Antibody variants against a Bacillus WXG100 protein

The target is a WXG100 family type VII secretion target from Bacillus.

Target sequence: MRQMYFNEEHIEAALGRLTNLIIDINKNQERVNDIYNLIQAGWSQNGAGKKAIEDLEYLRKELNHSVNEIETKKQRLRDDWELIKAVDRSYK

Starting antibody Fv, with residues marked VH or VL and numbered sequentially along each chain: VH: QVQLVQSGAEVKKPGASVKVSCKAFGYLFTFYNIHWVRQAPGQGLEWVGWIDPDDDSTRYAQKFQGRVTMTRDTSISTAYMELSRLRSDDTAVYYCARSLPNSLSPLNSWGQGTMVTVSS VL: DIQMTQSPSSVSASVGDRVTIACQASQYIDDELNWYQQRPGKAPQLLIYAASHLASGVPSRFSGSGSGTDFTLTINSLQPEDFATYYCQQSYVLPFTFGGGTKLEIK

Co-folded model of the target and the binder:
Amino acid sequence: MRQMYFNEEHIEAALGRLTNLIIDINKNQERVNDIYNLIQAGWSQNGAGKKAIEDLEYLRKELNHSVNEIETKKQRLRDDWELIKAVDRSYK
Amino acid sequence: QVQLVQSGAEVKKPGASVKVSCKAFGYLFTFYNIHWVRQAPGQGLEWVGWIDPDDDSTRYAQKFQGRVTMTRDTSISTAYMELSRLRSDDTAVYYCARSLPNSLSPLNSWGQGTMVTVSS
Amino acid sequence: DIQMTQSPSSVSASVGDRVTIACQASQYIDDELNWYQQRPGKAPQLLIYAASHLASGVPSRFSGSGSGTDFTLTINSLQPEDFATYYCQQSYVLPFTFGGGTKLEIK
Repeated sequence: MRQMYFNEEHIEAALGRLTNLIIDINKNQERVNDIYNLIQAGWSQNGAGKKAIEDLEYLRKELNHSVNEIETKKQRLRDDWELIKAVDRSYK
Repeated sequence: QVQLVQSGAEVKKPGASVKVSCKAFGYLFTFYNIHWVRQAPGQGLEWVGWIDPDDDSTRYAQKFQGRVTMTRDTSISTAYMELSRLRSDDTAVYYCARSLPNSLSPLNSWGQGTMVTVSS
Repeated sequence: DIQMTQSPSSVSASVGDRVTIACQASQYIDDELNWYQQRPGKAPQLLIYAASHLASGVPSRFSGSGSGTDFTLTINSLQPEDFATYYCQQSYVLPFTFGGGTKLEIK
């Protein structure tokens, strides 16, 4: 009975928040392009500029890893919810 | 600003190969996948494949597998698509476009397109 | 592969009209559906991503809705610059696939 009490509004809201989180991370990656352009304009010739580019590359890899994990969790939640709805169709 | 600039139009005979370039400006080239999408005259859009410039990994639509090769040169921020054994139904405009490597990132910047004409 | 079916294939409308374009996926694609506008002789441009999110710089007269398999692009109060071809595209699984397009023509 415990798993049968997840209501649709709650689950759909959680899925929507995961989508918005991915969208927000994608928007931040676009802002990283602005930072890259500033470094290219001002710092490209020195050690601080090189380190800043390396840090941006590391940040990008971490953000992509986080998005991949969130996508995986979102898909699992969607799959589980669709299964639960199919099993419980007589109650709704 | 983000810009993708493609090489010029090509005219080829059947059986030849064509290599189209796509030079990226205004962003960290290895952050984004480069997709190739084609459009035959008067027709819709068809995805050809993508390359991840960070690790050189590729994915191709099945109908192009074995005829298309996507490469890049990170030192000049340029992606390439080579299509071999051309036939007349390969006549199309070939676009490059970029996305982040996830399913919620659209093709948000496109090159101007490269017309490839295959005729005898 | 996921087939994307757009309807109608063309529509004739007047400036100020409201137009609705439908896109149906052959399989579940959640909300991973994008809309592009292509003017004659130009590359496509992003309008809407993730089914309902407006791309930067796109006028608010454009809106998208749907999830699962059925999606809609709506253009309220058509302007002269809106006469173009519109494509949906799914990004749920490879290969990415596009709808056949909807040509919007001035009446």

Nothing here rests on a measurement: the structures and the effects on binding are all predictions.

Trial 1. Q: What happens when VH N102Q lengthens an amide side chain in CDR-H3? A: Predicted binding is much weaker. In the starting design, which is the first baseline, VH Asn102 donates or accepts a hydrogen bond at target Asn26 and rests against target Val67. With glutamine, the antibody cannot be placed reliably on the target, so there are no new contacts to interpret. Glutamine carries the same amide one carbon farther out, which suggests that reach and fit matter here as well as polarity. The baseline keeps asparagine.

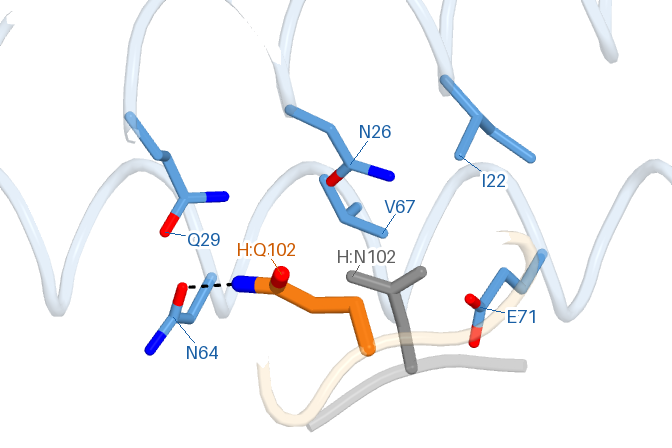
VH N102Q is shown with the old side chain in gray, the new one in orange and target residues, including Asn26, Asn64 and Val67, in blue. Throughout, dashed lines are the polar contacts of just the one model drawn; the text follows the consensus of the predictions, so the two can differ.

Trial 2. Q: How does the design respond to a positive charge in CDR-H3, introduced by VH N108R? A: The mutation is expected to reduce affinity. VH Asn108 only grazes target Glu30. An arginine might seem a natural partner for that acid, but the variant has no trustworthy modelled arrangement, and the faint original contact does not explain the loss. An opposite charge nearby is no guarantee of a useful salt bridge. The mutation is dropped.

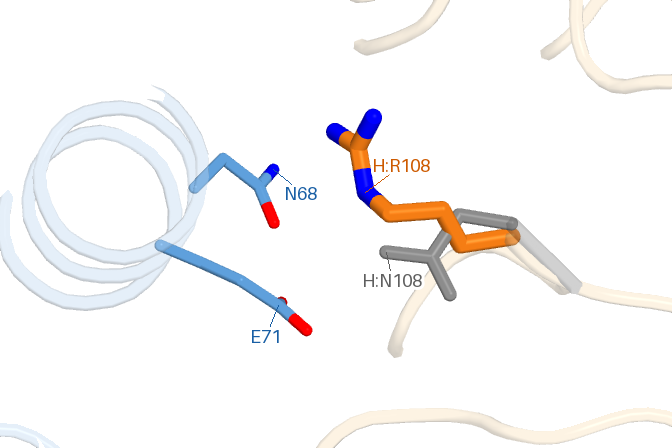
VH N108R is shown near target Asn68 and Glu71, with the old binder superimposed on the new pose.

Trial 3. Q: What follows when VH L100N exchanges a hydrophobic CDR-H3 side chain for a polar one of similar size? A: The result is a large predicted loss. VH Leu100 lies against target Asn26 and Gln29, whereas the asparagine variant settles into no dependable binding position. Although both target residues are polar, their carbon atoms and flat amide faces offer a packing surface, which leucine probably covers better. Leucine stays.

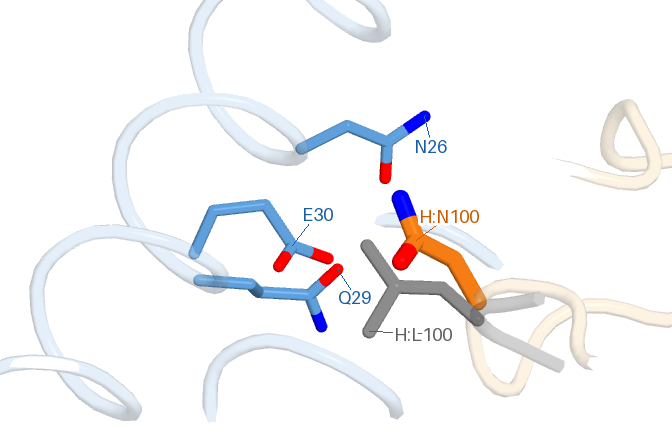
VH L100N is shown with target Asn26, Gln29 and Glu30.

Trial 4. Q: What does swapping one ring for another in CDR-L2, through VL H53Y, do? A: Predicted binding is essentially unchanged. VL His53 sits against target Ile23. Tyrosine preserves that contact and adds a hydrogen bond to target Asn20. A hydrogen bond at a surface often just replaces one made with water, which may be why this one brings no clear benefit. The baseline retains histidine.

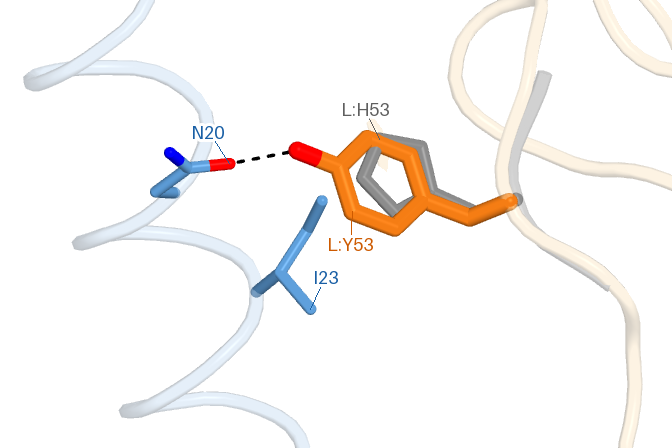
VL H53Y appears beside target Asn20 and Ile23.

Trial 5. Q: VH Y27M replaces a CDR-H1 ring with a flexible, sulfur-containing chain; what is the effect? A: By the model, the variant is about as likely to bind as the baseline. Tyrosine and methionine both merely brush target Asn33, Tyr36 and Asn37. Next door, VH Leu28 gains a backbone hydrogen bond to target Asn33, with no evident payoff. The side chain at VH position 27 seems to contribute little directly, and the mutation is not kept.

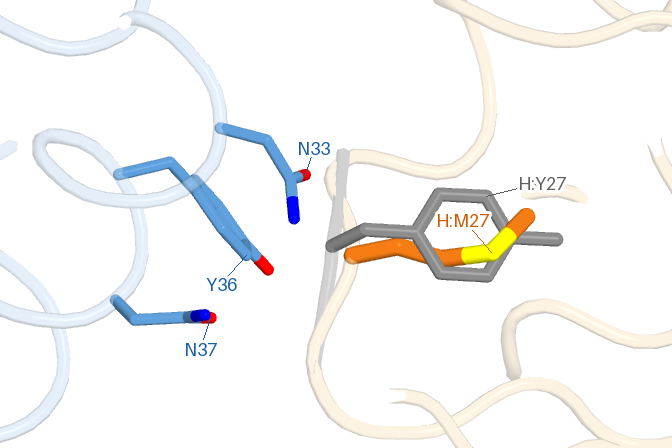
VH Y27M is shown with target Asn33, Tyr36 and Asn37.

Trial 6. Q: What comes of VL E32Y, which puts an aromatic residue in place of an acid in CDR-L1? A: Predicted binding is much stronger. VL Glu32 makes only glancing contact with target Lys74. The tyrosine forms hydrogen bonds with target Glu71 and Lys74 and lies against Glu71, while neighboring VL Asp31 now packs against target Thr19. A plausible reading is that glutamate suits the lysine but not the nearby acid, whereas a neutral hydroxyl, able both to donate and to accept a hydrogen bond, suits either. VL E32Y enters the baseline.

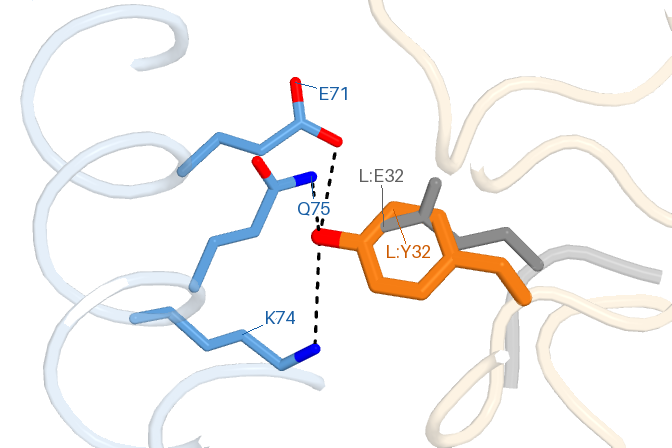
VL E32Y appears with target Glu71, Lys74 and Gln75.

Trial 7. Q: How does tyrosine fare in CDR-H3, as VH N102Y? A: This mutation is expected to reduce affinity sharply. In the baseline, VH Asn102 has its hydrogen bond to target Asn26 and its contact with target Val67. The tyrosine variant yields no complex reliable enough to compare. Together with the glutamine result, this points to a site that favors a short polar side chain, though the exact cause cannot be seen. The baseline is unaltered.

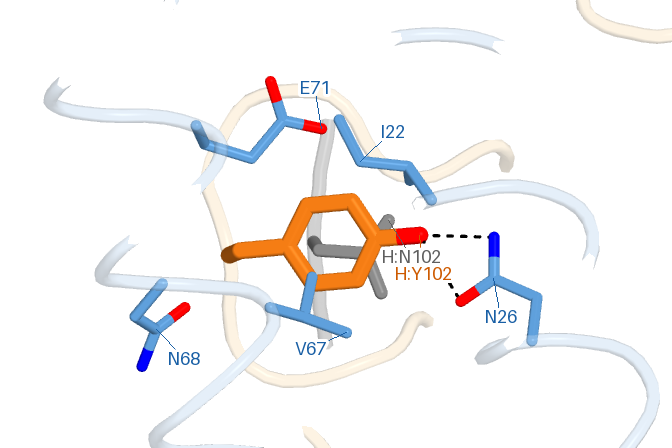
VH N102Y is shown among target Ile22, Asn26, Val67, Asn68 and Glu71.

Trial 8. Q: What happens when VH L28R trades a hydrophobic CDR-H1 residue for a long, positively charged one? A: There is a predicted gain. VH Leu28 leans on target Tyr36. Arginine keeps that packing, adds a hydrogen bond to the same tyrosine and forms a salt bridge with target Glu57, along with a backbone hydrogen bond to target Asn33. Its carbon stem probably does the work of leucine while its charged tip reaches polar partners. The backbone bond also appears in trial 5 without benefit, so the side chain contacts are the likelier cause. VH L28R is carried forward alongside VL E32Y.

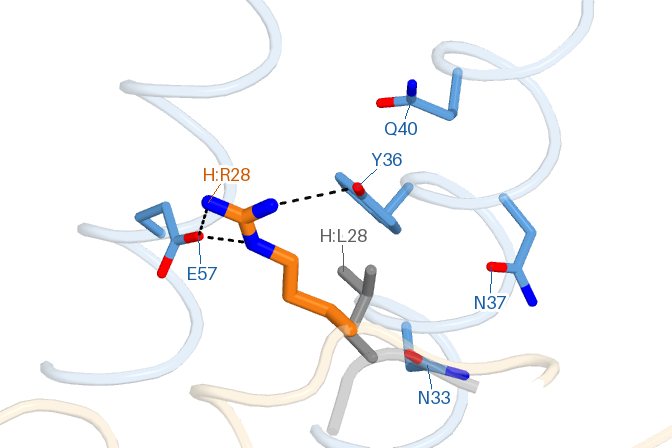
VH L28R is shown with target residues including Asn33, Tyr36 and Glu57.

Trial 9. Q: What is the effect of VL Y28Q, a change from ring to amide in CDR-L1? A: Predicted binding is improved. VL Tyr28 is hydrogen-bonded to target Arg78 and packs against both Arg78 and Glu82. Glutamine still lies against both, but its hydrogen bond goes to Glu82 instead. A slimmer, flexible amide may fit this charged pair more comfortably, although an exchange of hydrogen bond partners does not by itself explain the gain. VL Y28Q joins the baseline.

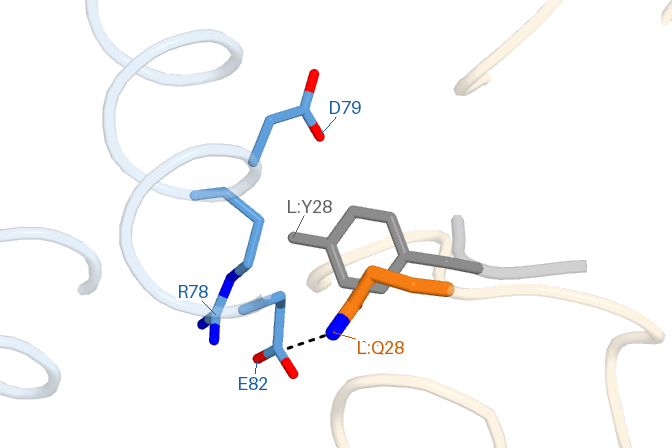
VL Y28Q appears beside target Arg78, Asp79 and Glu82.

Trial 10. Q: How does VH N102W, which places the largest side chain in CDR-H3, compare with the baseline? A: By the model, the variant is less likely to bind. In the current baseline, VH Asn102 forms hydrogen bonds with target Asn26 and Asn64 and touches Val67. Tryptophan retains the bond to Asn26 and spreads over target Ile25, Gln29, Asn64 and Val67, but loses the bond to Asn64. Elsewhere, VH Pro101 loses its backbone hydrogen bond to target Asn64 and VH Phe31 stops packing against target Val32 and Glu57, while VL Tyr32 recovers a hydrogen bond and packing with target Glu71. The ring seems to be accommodated at a cost to other contacts. Size alone cannot be the rule, since glutamine and tyrosine bring larger predicted losses, but asparagine appears to fit best and remains.

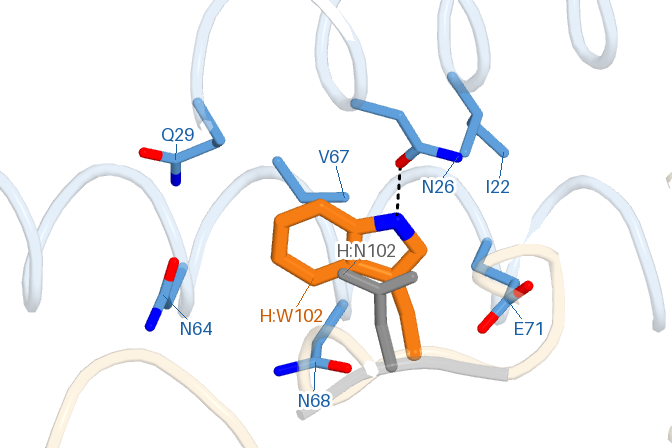
VH N102W is shown with target residues including Asn26, Gln29, Asn64 and Val67.

Trial 11. Q: What does a negative charge in CDR-H3, from VH L100D, do? A: Predicted binding is greatly reduced. Aspartate keeps leucine's contact with target Asn26 and adds a hydrogen bond there, but it gives up the packing against target Gln29 and brings its charge close to target Glu30. Also lost are the packing of VH Tyr32 against target Glu30, the salt bridge from VH Asp54 to target Lys61 and the backbone hydrogen bond from VH Pro101 to target Asn64. Repulsion probably contributes, yet neutral asparagine also does badly here, so the shared cause is more likely the removal of leucine's hydrophobic surface. The mutation is discarded.

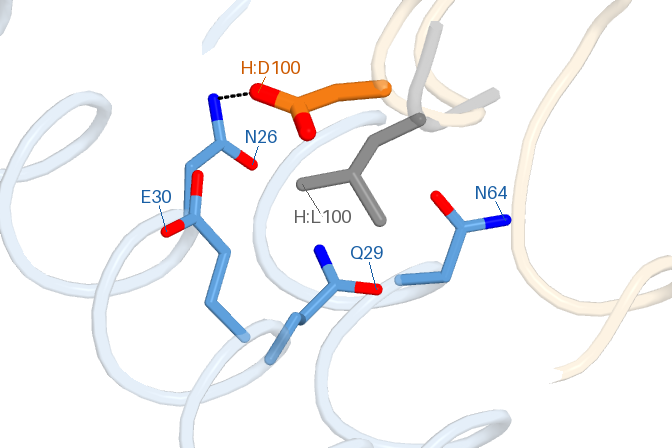
VH L100D appears with target Asn26, Gln29, Glu30 and Asn64.

Trial 12. Q: VH F31W enlarges an aromatic ring in CDR-H1; how does the design respond? A: Expected affinity stays about level. VH Phe31 nestles against target Val32, Asn33, Glu57 and Arg60. Tryptophan holds all of these, extends to target Tyr36 and Leu56, and forms a hydrogen bond with Glu57. Meanwhile, VH Pro101 and VH Asn102 lose their hydrogen bonds to target Asn64. Gains in one loop may be offset by losses in another, which is a reason to inspect the whole interface after any mutation. Phenylalanine is retained.

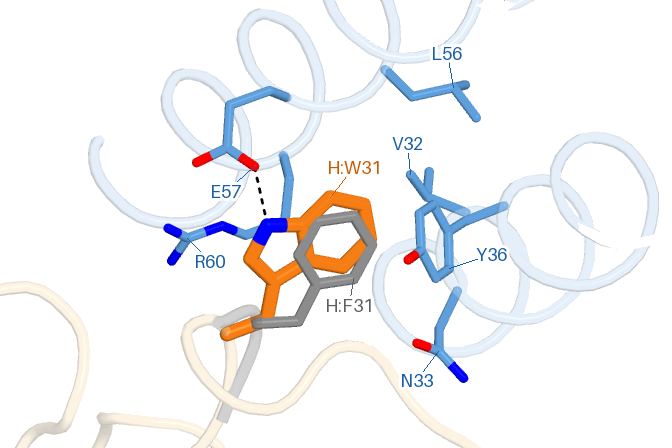
VH F31W is shown among target Val32, Asn33, Tyr36, Leu56, Glu57 and Arg60.

Trial 13. Q: What follows when VH S103F replaces a small hydroxyl side chain in CDR-H3 with a bulky ring? A: There is no clear predicted gain or loss. VH Ser103 holds target Glu71 through a backbone hydrogen bond, and phenylalanine does the same. New backbone hydrogen bonds link VH Phe31 to target Arg60 and VL Tyr92 to target Gln75, without shifting the outcome. The position is probably tolerant because its contact runs through the main chain. Serine stays in the baseline.

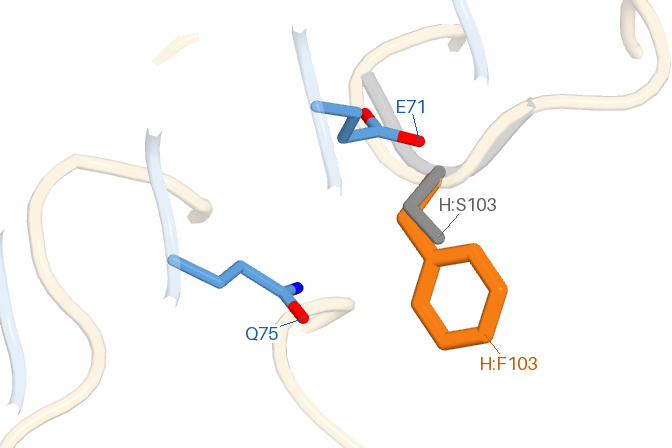
VH S103F appears beside target Glu71 and Gln75.

Trial 14. Q: What is the effect of VH P101K, which exchanges a rigid CDR-H3 residue for a flexible, charged one? A: Predicted binding is about the same. VH Pro101 rests on target Asn64 and makes a backbone hydrogen bond to it. Lysine loses both interactions and sits near the like charge of target Arg60. These changes look unfavorable, so the contacts do not account for the neutral result. The mutation is not adopted.

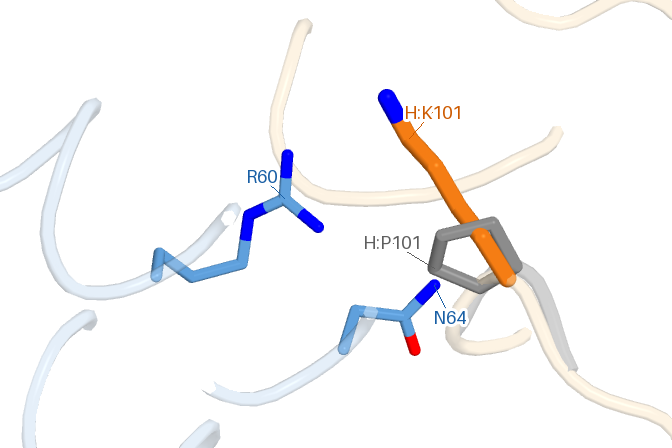
VH P101K is shown with target Arg60 and Asn64.

Trial 15. Q: What does the methyl group added by VH G26A do in CDR-H1? A: It leaves expected affinity roughly where it is. VH Gly26 makes a backbone hydrogen bond to target Asn37, and alanine preserves it without adding a contact. The loop apparently has room for the methyl group but no use for it. The baseline keeps glycine.

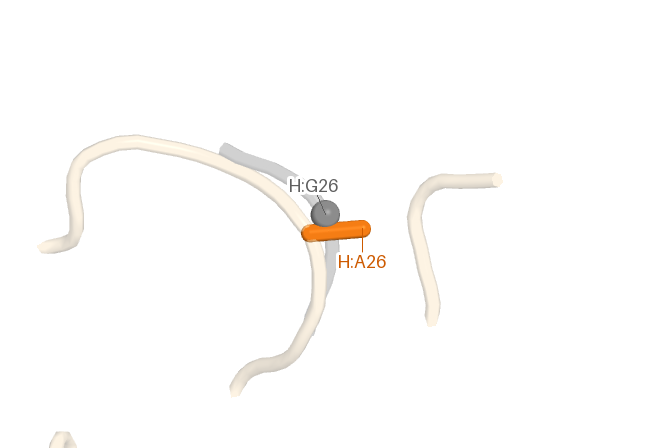
VH G26A is shown alone, with no target residue near enough to be drawn.

The best design overall is the baseline set in trial 9, VH L28R + VL Y28Q + VL E32Y, whose predicted binding is much stronger than that of the starting design and whose interface is modelled with confidence.

Final sequence: VH: QVQLVQSGAEVKKPGASVKVSCKAFGYRFTFYNIHWVRQAPGQGLEWVGWIDPDDDSTRYAQKFQGRVTMTRDTSISTAYMELSRLRSDDTAVYYCARSLPNSLSPLNSWGQGTMVTVSS VL: DIQMTQSPSSVSASVGDRVTIACQASQQIDDYLNWYQQRPGKAPQLLIYAASHLASGVPSRFSGSGSGTDFTLTINSLQPEDFATYYCQQSYVLPFTFGGGTKLEIK

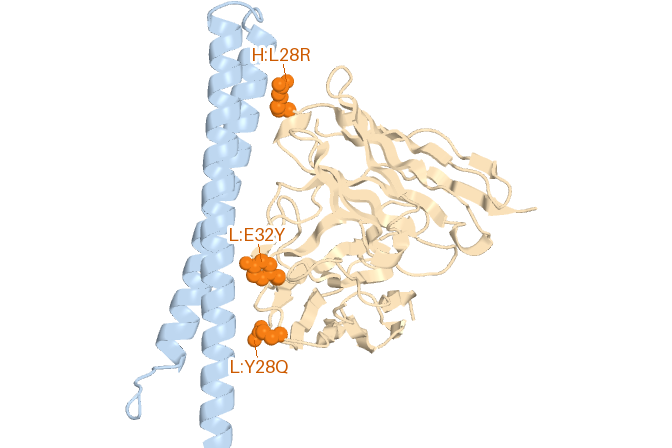
The whole final complex is shown with the target in pale blue, the binder in pale orange and the side chains that differ from the start as orange spheres.

On this helical target, the predictions favor side chains that combine packing with a well-matched polar group. Arginine at VH position 28 lies along target Tyr36 and reaches Glu57, and glutamine at VL position 28 meets target Arg78 and Glu82. Tyrosine in place of glutamate at VL position 32, near target Glu71 and Lys74, gives the largest predicted gain. Its contacts vary between models, however, and are not evident in the final one, so the preference is firmer than its explanation.

In CDR-H3, the predictions favor hydrophobic VH Leu100 against target Asn26 and Gln29, and the short amide of VH Asn102 among target Asn26, Asn64 and Val67. Either ring tried serves at VH position 31 and at VL position 53. The modelled interface also includes salt bridges from VL Asp30 and VL Asp31 to the target's Lys74 and Arg78 patch and from VH Asp54 to target Lys61, along with packing of VH Leu104 against target Ile22 and VL Tyr49 against target Ile23, although no trial mutates these binder residues.

The predictions argue against small polar or acidic replacements for VH Leu100, longer or aromatic replacements for VH Asn102, and arginine at VH position 108. They show little to gain from the mutations tried at VH positions 26, 27, 101 and 103, or from a larger side chain that adds contacts locally while others are lost elsewhere.